# Building a nanobody interface on an EVE domain, one mutation at a time

The target is an EVE domain-containing protein from the bacterium Catenuloplanes. The binder is a nanobody, a single antibody domain that reaches its target through three loops, CDR1 to CDR3. Every structure here is modelled and every binding effect is a prediction drawn from those models, not a measurement.

Target: MAHWLVQANVAAWRERADREVREWCVKRYRDRVTPGDDVVLWLTGGVGVVAVGRVTGVPYRWGDGSWHAPVEFSRRFFDAPVSRAELKGDPDFAGSAILRMPGAANPFPVTDREWQAIRKHDAART

Starting binder: QVQLVESGGGLVQAGGSLRLSCAASGFNVKDALNYWYRQAPGKEREWVAAIVGDDGYTRYADSVKGRFTISRDNAKNTVYLQMNSLKPEDTAVYYCNVNIKIAGGFLRKYWGQGTQVTVSA

Computed backbone of the complex, before any changes:
Amino acid sequence: MAHWLVQANVAAWRERADREVREWCVKRYRDRVTPGDDVVLWLTGGVGVVAVGRVTGVPYRWGDGSWHAPVEFSRRFFDAPVSRAELKGDPDFAGSAILRMPGAANPFPVTDREWQAIRKHDAART
Amino acid sequence: QVQLVESGGGLVQAGGSLRLSCAASGFNVKDALNYWYRQAPGKEREWVAAIVGDDGYTRYADSVKGRFTISRDNAKNTVYLQMNSLKPEDTAVYYCNVNIKIAGGFLRKYWGQGTQVTVSA
Repeated sequence: MAHWLVQANVAAWRERADREVREWCVKRYRDRVTPGDDVVLWLTGGVGVVAVGRVTGVPYRWGDGSWHAPVEFSRRFFDAPVSRAELKGDPDFAGSAILRMPGAANPFPVTDREWQAIRKHDAART
Repeated sequence: QVQLVESGGGLVQAGGSLRLSCAASGFNVKDALNYWYRQAPGKEREWVAAIVGDDGYTRYADSVKGRFTISRDNAKNTVYLQMNSLKPEDTAVYYCNVNIKIAGGFLRKYWGQGTQVTVSA
């Protein structure tokens, strides 16, 4: 099971956050993104991780040529993010793709070690 | 209104073949994301194969690559799973699943009732 991170700005995601099932435009790793994979939502502007979810379908291509991956975020914590600053300070996350190349296209691969760092900081807040 | 009816399951010897069918009504299979899943006793339901998009892009779980083939017949509105070189570990209830895009970019999921596949040693 792989782990992914999808980046969005806060305004765009809040407009969509209460929808049942969403799809994300993906350009990288679309042949690797698999149903059941973990995914986190990362908001820009220094926020960090605000939701955890699952990939719910194989990425697909429709009439406009773009690729989309269905996702569902079942655990949301916009008021208590696992902050970018917190994760940047964690040596298990500091070398992550989202921190090194924030301008890259969705999705960002997340290693097992980086995933466990997110989960550690998430658990510390509850 | 949307219905999925699986058929083609049964008992087969290891090394044998089966072809599962998922007859769809209430939508066109060419316009949907079509999946096969399976669930062995005591295990979580797992994804097996997909045929998605208007170009019919296919993907397979690693455990079945080279042995299983997903296909669809748009005229018959049916999705198939050809299962070759069957192994006892392929024993499971097989479900067809469809995701249909609805207004606003949301997906609605539908499941069939399942068909039992049993592979004897």

Residues are numbered sequentially along each chain.

In the starting model, the binder's Y35 and A50 sit against the target's V58, while R59 hydrogen-bonds to T34 and to the backbone of R30 and V33. Y57 hydrogen-bonds to the target's D31 and packs against V58 and W67. L33 rests on the target's Y60 and W62, and V52 also meets Y60. Framework residue W47 covers T34, P35 and V58. In CDR3, K101 forms a salt bridge with the target's E23, F106 lies over E20, V21 and R22, and L107 reaches V21 and P70. The surface is thus mixed: greasy and aromatic in places, charged in others.

Each trial changes the best design so far, called the parent sequence.

## Trial 1: D to S at position 54

D54, in CDR2, makes only slight contact with the target's R61, W62 and G63. Once D54S is made, the interaction with the target is predicted to be undermined, and the parent sequence stays. The model gives no dependable placement for S54. Serine is smaller and uncharged, so losing a negative charge near R61 may be the cost.

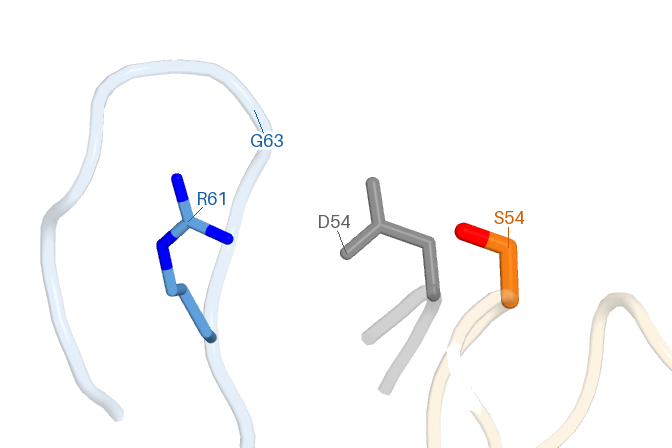
The D54S variant on the target, with the old side chain in gray, the new one in orange, and target residues R61 and G63 in blue. Only one of the repeated predictions is pictured each time, with dashes for its possible hydrogen bonds; the text counts only contacts that most of the models share.

## Trial 2: L to W at position 33

L33, in CDR1, packs against the target's Y60 and W62. The binder bearing L33W is expected to stick to the target far worse than the parent sequence, which is kept. No reliable pose emerges for W33. Tryptophan is much larger than leucine, and the space here may not admit it.

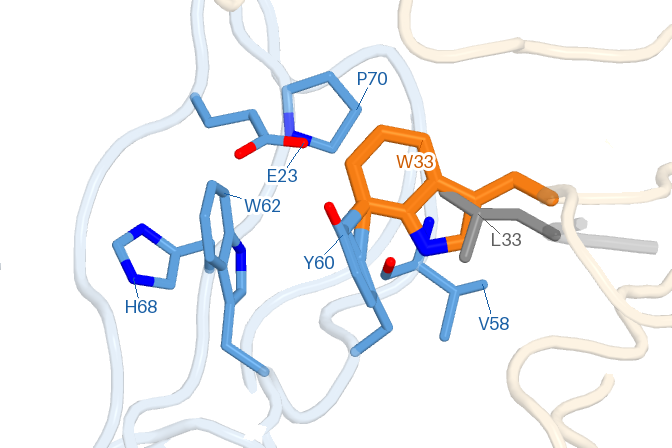
Close-up of L33W, with target residues E23, V58, Y60, W62, H68 and P70 drawn.

## Trial 3: A to Y at position 32

A32, also in CDR1, just grazes the target's W62. In our computational screen, A32Y is predicted to weaken binding greatly, so the parent sequence is unchanged. The new side chain cannot be placed with confidence. As with L33W, added bulk is a plausible culprit.

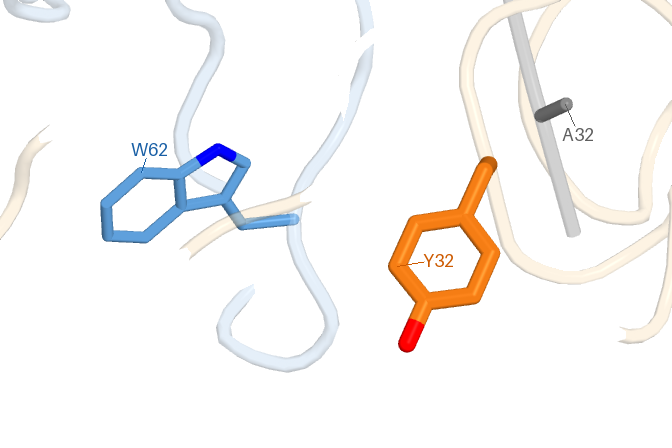
Close-up of A32Y, with the target's W62 drawn.

## Trial 4: D to S at position 31

The binder's D31 lies at the edge of the interface, with slight contact to the target's W62. Once D31S is made, the interaction is predicted to be severely undermined, and the mutation is dropped. The model is too uncertain to show what S31 touches, and so slight an original contact doesn't explain so large a loss.

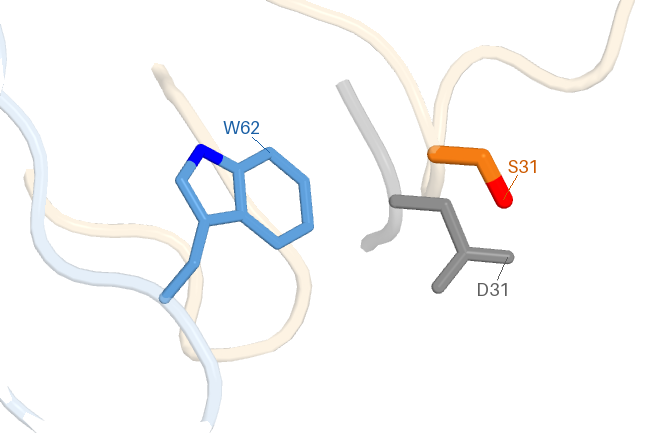
Close-up of D31S, with the target's W62 drawn.

## Trial 5: Y to D at position 57

Y57, in CDR2, hydrogen-bonds to the target's D31 and packs against V58 and W67. The binder bearing Y57D is predicted to stick to the target worse than the parent sequence, which remains in place. There is no trustworthy pose for D57. Aspartate has no aromatic ring to set against V58 and W67, which probably hurts.

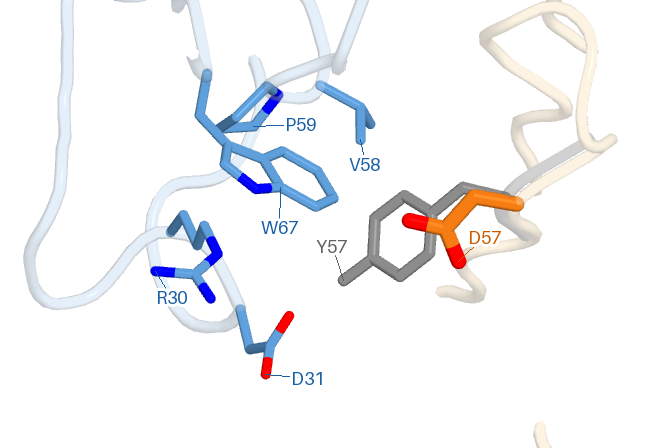
Close-up of Y57D, laid onto the earlier design's pose, with target residues R30, D31, V58, P59 and W67 drawn.

## Trial 6: K to M at position 101

K101, in CDR3, forms a salt bridge with the target's E23. In our computational screen, K101M is predicted to weaken binding, and the parent sequence stands. M101 has no well-defined position in the model. Methionine is uncharged and cannot form that salt bridge, a likely reason for the loss.

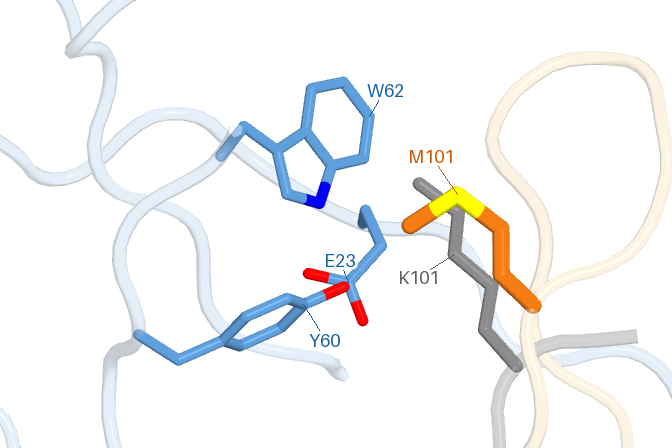
Close-up of K101M, with target residues E23, Y60 and W62 drawn.

## Trial 7: F to L at position 106

F106, in CDR3, packs against the target's E20, V21 and R22. Once F106L is made, the interaction is predicted to be strengthened, and the mutation is carried forward. L106 still meets E20 and R22 but not V21. Elsewhere, D54 gains a backbone-to-backbone hydrogen bond with the target's R61, and D55 a salt bridge with the same residue. The smaller side chain may let the binder settle differently, though the contacts don't prove it.

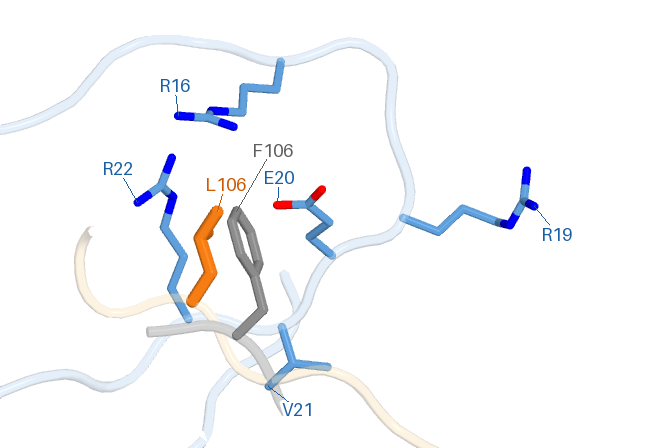
Close-up of F106L, with target residues R16, R19, E20, V21 and R22 drawn.

## Trial 8: G to Q at position 105

G105, next to the new leucine, pairs backbone to backbone with the target's E23. The binder bearing G105Q is predicted to stick to the target worse than the parent sequence, which is retained. Q105 keeps that bond and adds packing on W62, but L33 loses its packing on W62, and D54 loses its hydrogen bonds to R61 and G63. Those losses may outweigh the gains.

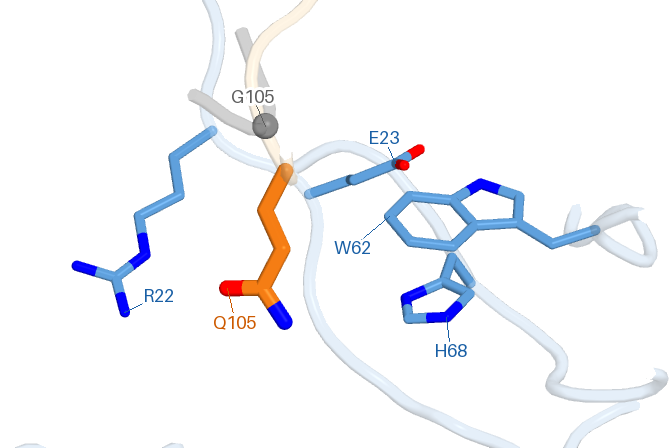
Close-up of G105Q, with target residues R22, E23, W62 and H68 drawn.

## Trial 9: L to V at position 107

L107 packs against the target's V21 and P70 and shares a backbone-to-backbone hydrogen bond with V21. In our computational screen, L107V is predicted to weaken binding greatly, and the parent sequence holds. V107 has no confident placement. Valine is shorter, so it may fill this greasy spot less well.

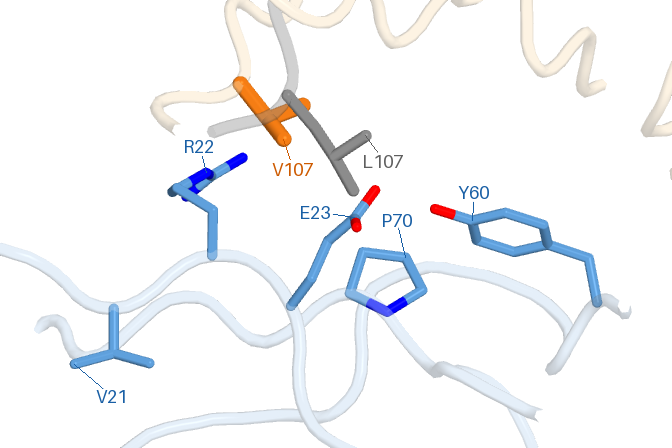
Close-up of L107V, with target residues V21, R22, E23, Y60 and P70 drawn.

## Trial 10: G to H at position 53

G53, in CDR2, lightly touches the target's Y60, R61 and W62. Once G53H is made, the interaction is predicted to be undermined, and glycine stays in the parent sequence. H53 keeps only a faint contact with W62, and neighboring D54 loses its hydrogen bonds to R61 and G63. The bulk of histidine may disturb this stretch.

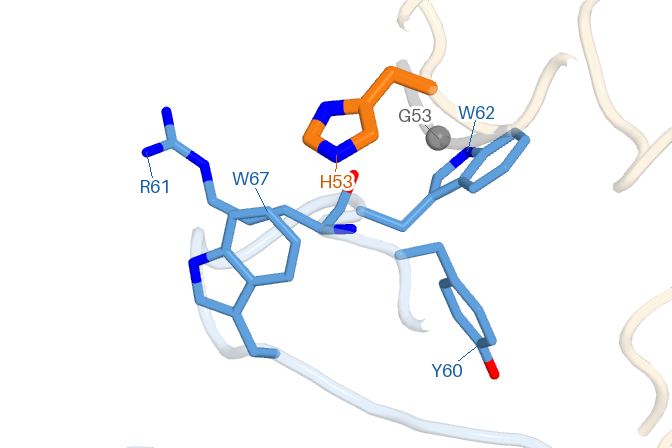
Close-up of G53H, with target residues Y60, R61, W62 and W67 drawn.

## Trial 11: R to D at position 59

R59, in CDR2, hydrogen-bonds to the target's T34 and to the backbone of V33, and packs against V58. The binder bearing R59D is expected to stick to the target far worse than the parent sequence, which is kept. D59 can't be placed reliably. Aspartate is shorter and oppositely charged, and probably cannot replace those contacts.

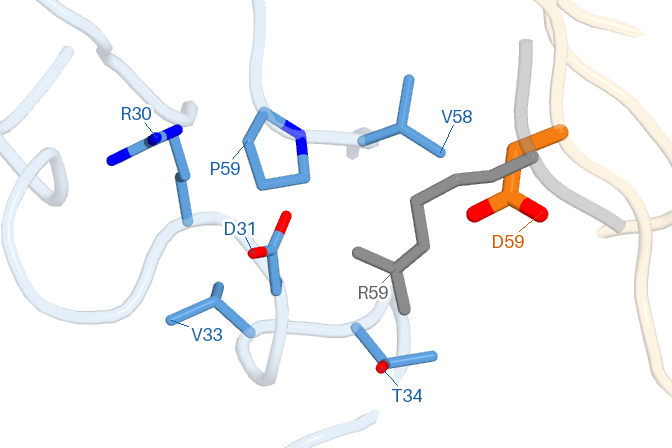
Close-up of R59D, with target residues R30, D31, V33, T34, V58 and P59 drawn.

## Trial 12: D to I at position 54

In the current parent sequence, D54 pairs with the target's R61 backbone to backbone, packs on W62, and hydrogen-bonds through its side chain to the backbone of G63. In our computational screen, D54I is predicted to weaken binding, and aspartate remains. I54 only skims W62 and G63. Its side chain is nonpolar and cannot make the hydrogen bond to G63.

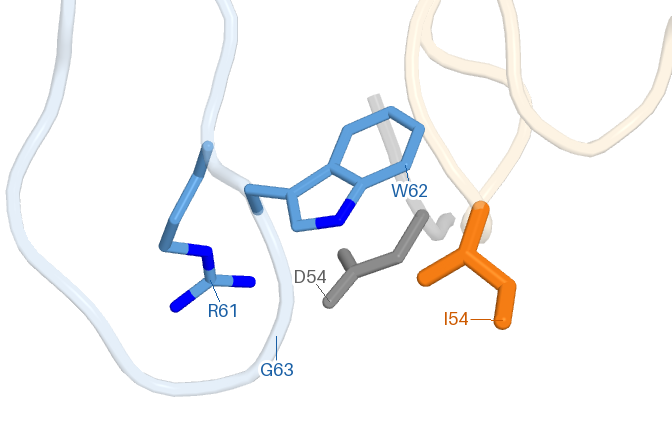
Close-up of D54I, with target residues R61, W62 and G63 drawn.

## Trial 13: D to V at position 54

The same aspartate, with the same contacts, is now replaced by valine. Once D54V is made, the interaction is predicted to be severely undermined, and the parent sequence stays. The pose of V54 is unresolved. Valine, too, lacks the charge and polarity of aspartate, though this doesn't explain why it fares worse than isoleucine.

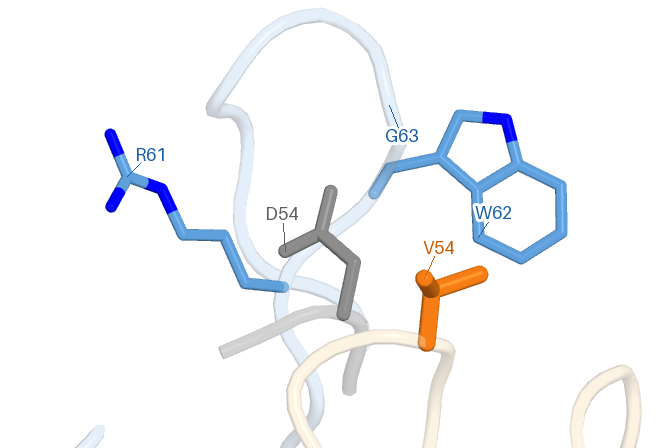
Close-up of D54V, with target residues R61, W62 and G63 drawn.

## Trial 14: K to R at position 101

K101 packs against the target's E23 and forms a salt bridge with it. The binder bearing K101R is predicted to stick to the target better than the parent sequence, and the mutation is carried forward. R101 keeps the salt bridge and also packs on Y60 and W62. Arginine retains the positive charge, and its larger, flat end group probably suits those aromatic rings.

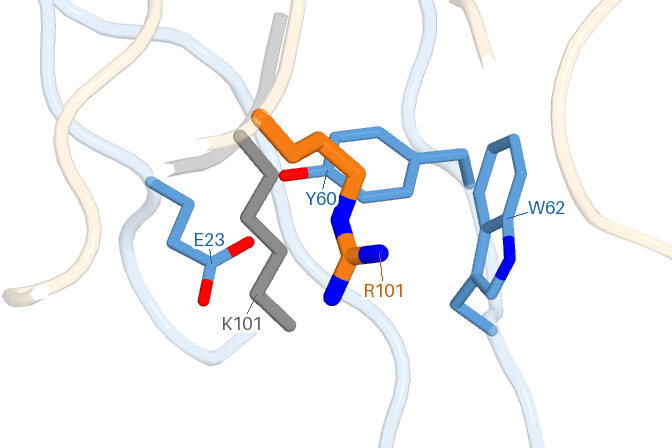
Close-up of K101R, with target residues E23, Y60 and W62 drawn.

## Trial 15: G to Q at position 105

G105 still pairs backbone to backbone with the target's E23, now beside R101. In our computational screen, G105Q is predicted to weaken binding greatly, and glycine is kept. Q105 holds that bond and adds one to R22, but D54 loses its contacts with R61, W62 and G63, and the binder's R108 comes close to the target's R19, where like charges should repel.

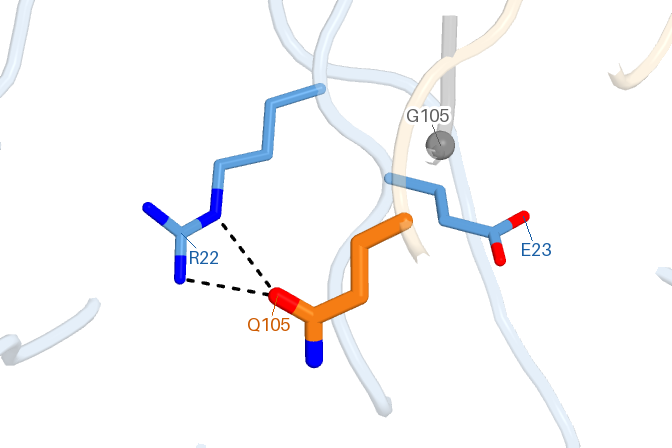
Close-up of G105Q in the K101R background, with target residues R22 and E23 drawn.

## Trial 16: Y to Q at position 57

Y57 hydrogen-bonds to the target's D31 and packs on V58 and W67. Once Y57Q is made, the interaction is predicted to be severely undermined, so tyrosine stays. Q57 only brushes R61 and W67. D54 gains a salt bridge with R61, but Y35 loses its contacts with V58. Glutamine is polar yet has no ring, which again suggests that the aromatic group matters.

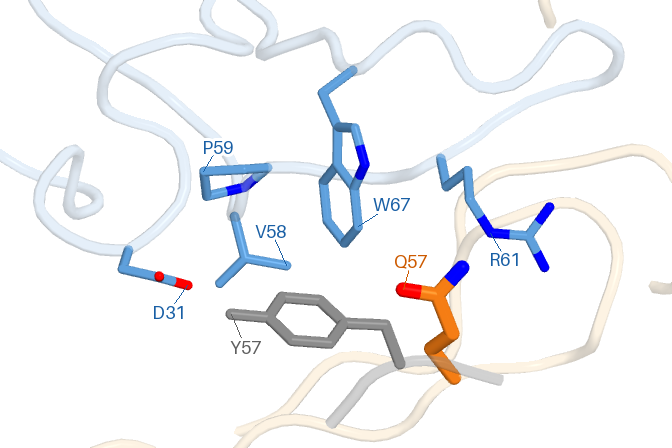
Close-up of Y57Q, with target residues D31, V58, P59, R61 and W67 drawn.

## Trial 17: N to H at position 99

N99, in CDR3, has no steady contact with the target. The binder bearing N99H is predicted to stick to the target better than the parent sequence, and the mutation is carried forward. H99 hydrogen-bonds to T56, both side chain and backbone, and packs against T56 and P70. K109 also gains a salt bridge with the target's E72. Histidine's ring, both polar and flat, probably suits this mixed spot.

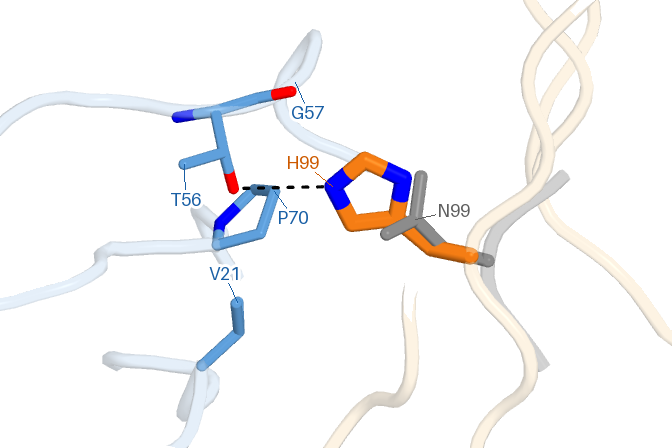
Close-up of N99H, with target residues V21, T56, G57 and P70 drawn.

## Trial 18: G to Q at position 105

G105 keeps its backbone pairing with the target's E23, now with H99 in place. In our computational screen, G105Q is predicted to weaken binding, and the parent sequence stands. Q105 retains the bond and packs on E23, but D54 loses its backbone bond to R61 and its packing on W62, and R59 loses its bond to the backbone of R30. The added side chain may shift the binder slightly.

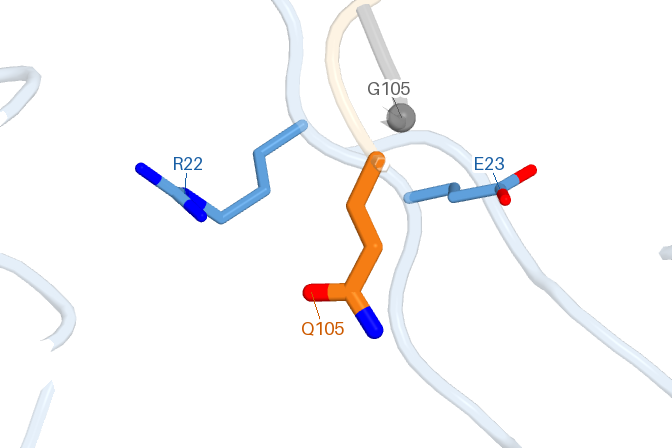
Close-up of G105Q in the N99H background, with target residues R22 and E23 drawn.

## The final design

The best design carries F106L, K101R and N99H, and is predicted to bind far better than the starting one.

Final binder: QVQLVESGGGLVQAGGSLRLSCAASGFNVKDALNYWYRQAPGKEREWVAAIVGDDGYTRYADSVKGRFTISRDNAKNTVYLQMNSLKPEDTAVYYCNVHIRIAGGLLRKYWGQGTQVTVSA

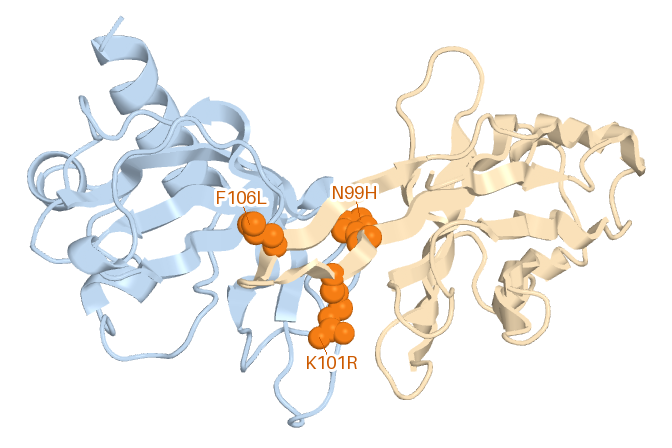
The whole final complex, with the target in pale blue, the binder in pale orange, and the side chains that differ from the start as orange spheres.

## What this target wants from a binder

The predictions favor a long, positively charged side chain at position 59, where arginine reaches the target's T34 and the nearby backbone, and an aromatic one at 57, where tyrosine meets W67. Neither aspartate nor glutamine replaces that tyrosine.

At 101, they favor positive charge near the target's E23 and W62, with arginine ahead of lysine and uncharged methionine behind both. In the final model R101 is seen packing on W62, without a listed salt bridge to E23, so the aromatic contact may matter as much as the charge.

At 54, aspartate is preferred to serine, isoleucine and valine beside R61 and G63. Aspartate also does better than serine at 31, for reasons the contacts leave open.

Along the rest of CDR3, leucine is favored at 106 over phenylalanine and at 107 over valine, and histidine at 99 over asparagine, near T56 and P70. The gain at 99 arrives together with the salt bridge from K109 to E72, so the two contributions cannot be separated.

The main thing to avoid is added bulk where the fit is already close: tyrosine at 32, tryptophan at 33, histidine at 53 and glutamine at 105. Glutamine at 105 is predicted to be a setback in three backgrounds, each time keeping its own bond to E23 while D54 loses its backbone bond to R61. A new contact is worth little if it costs established ones nearby.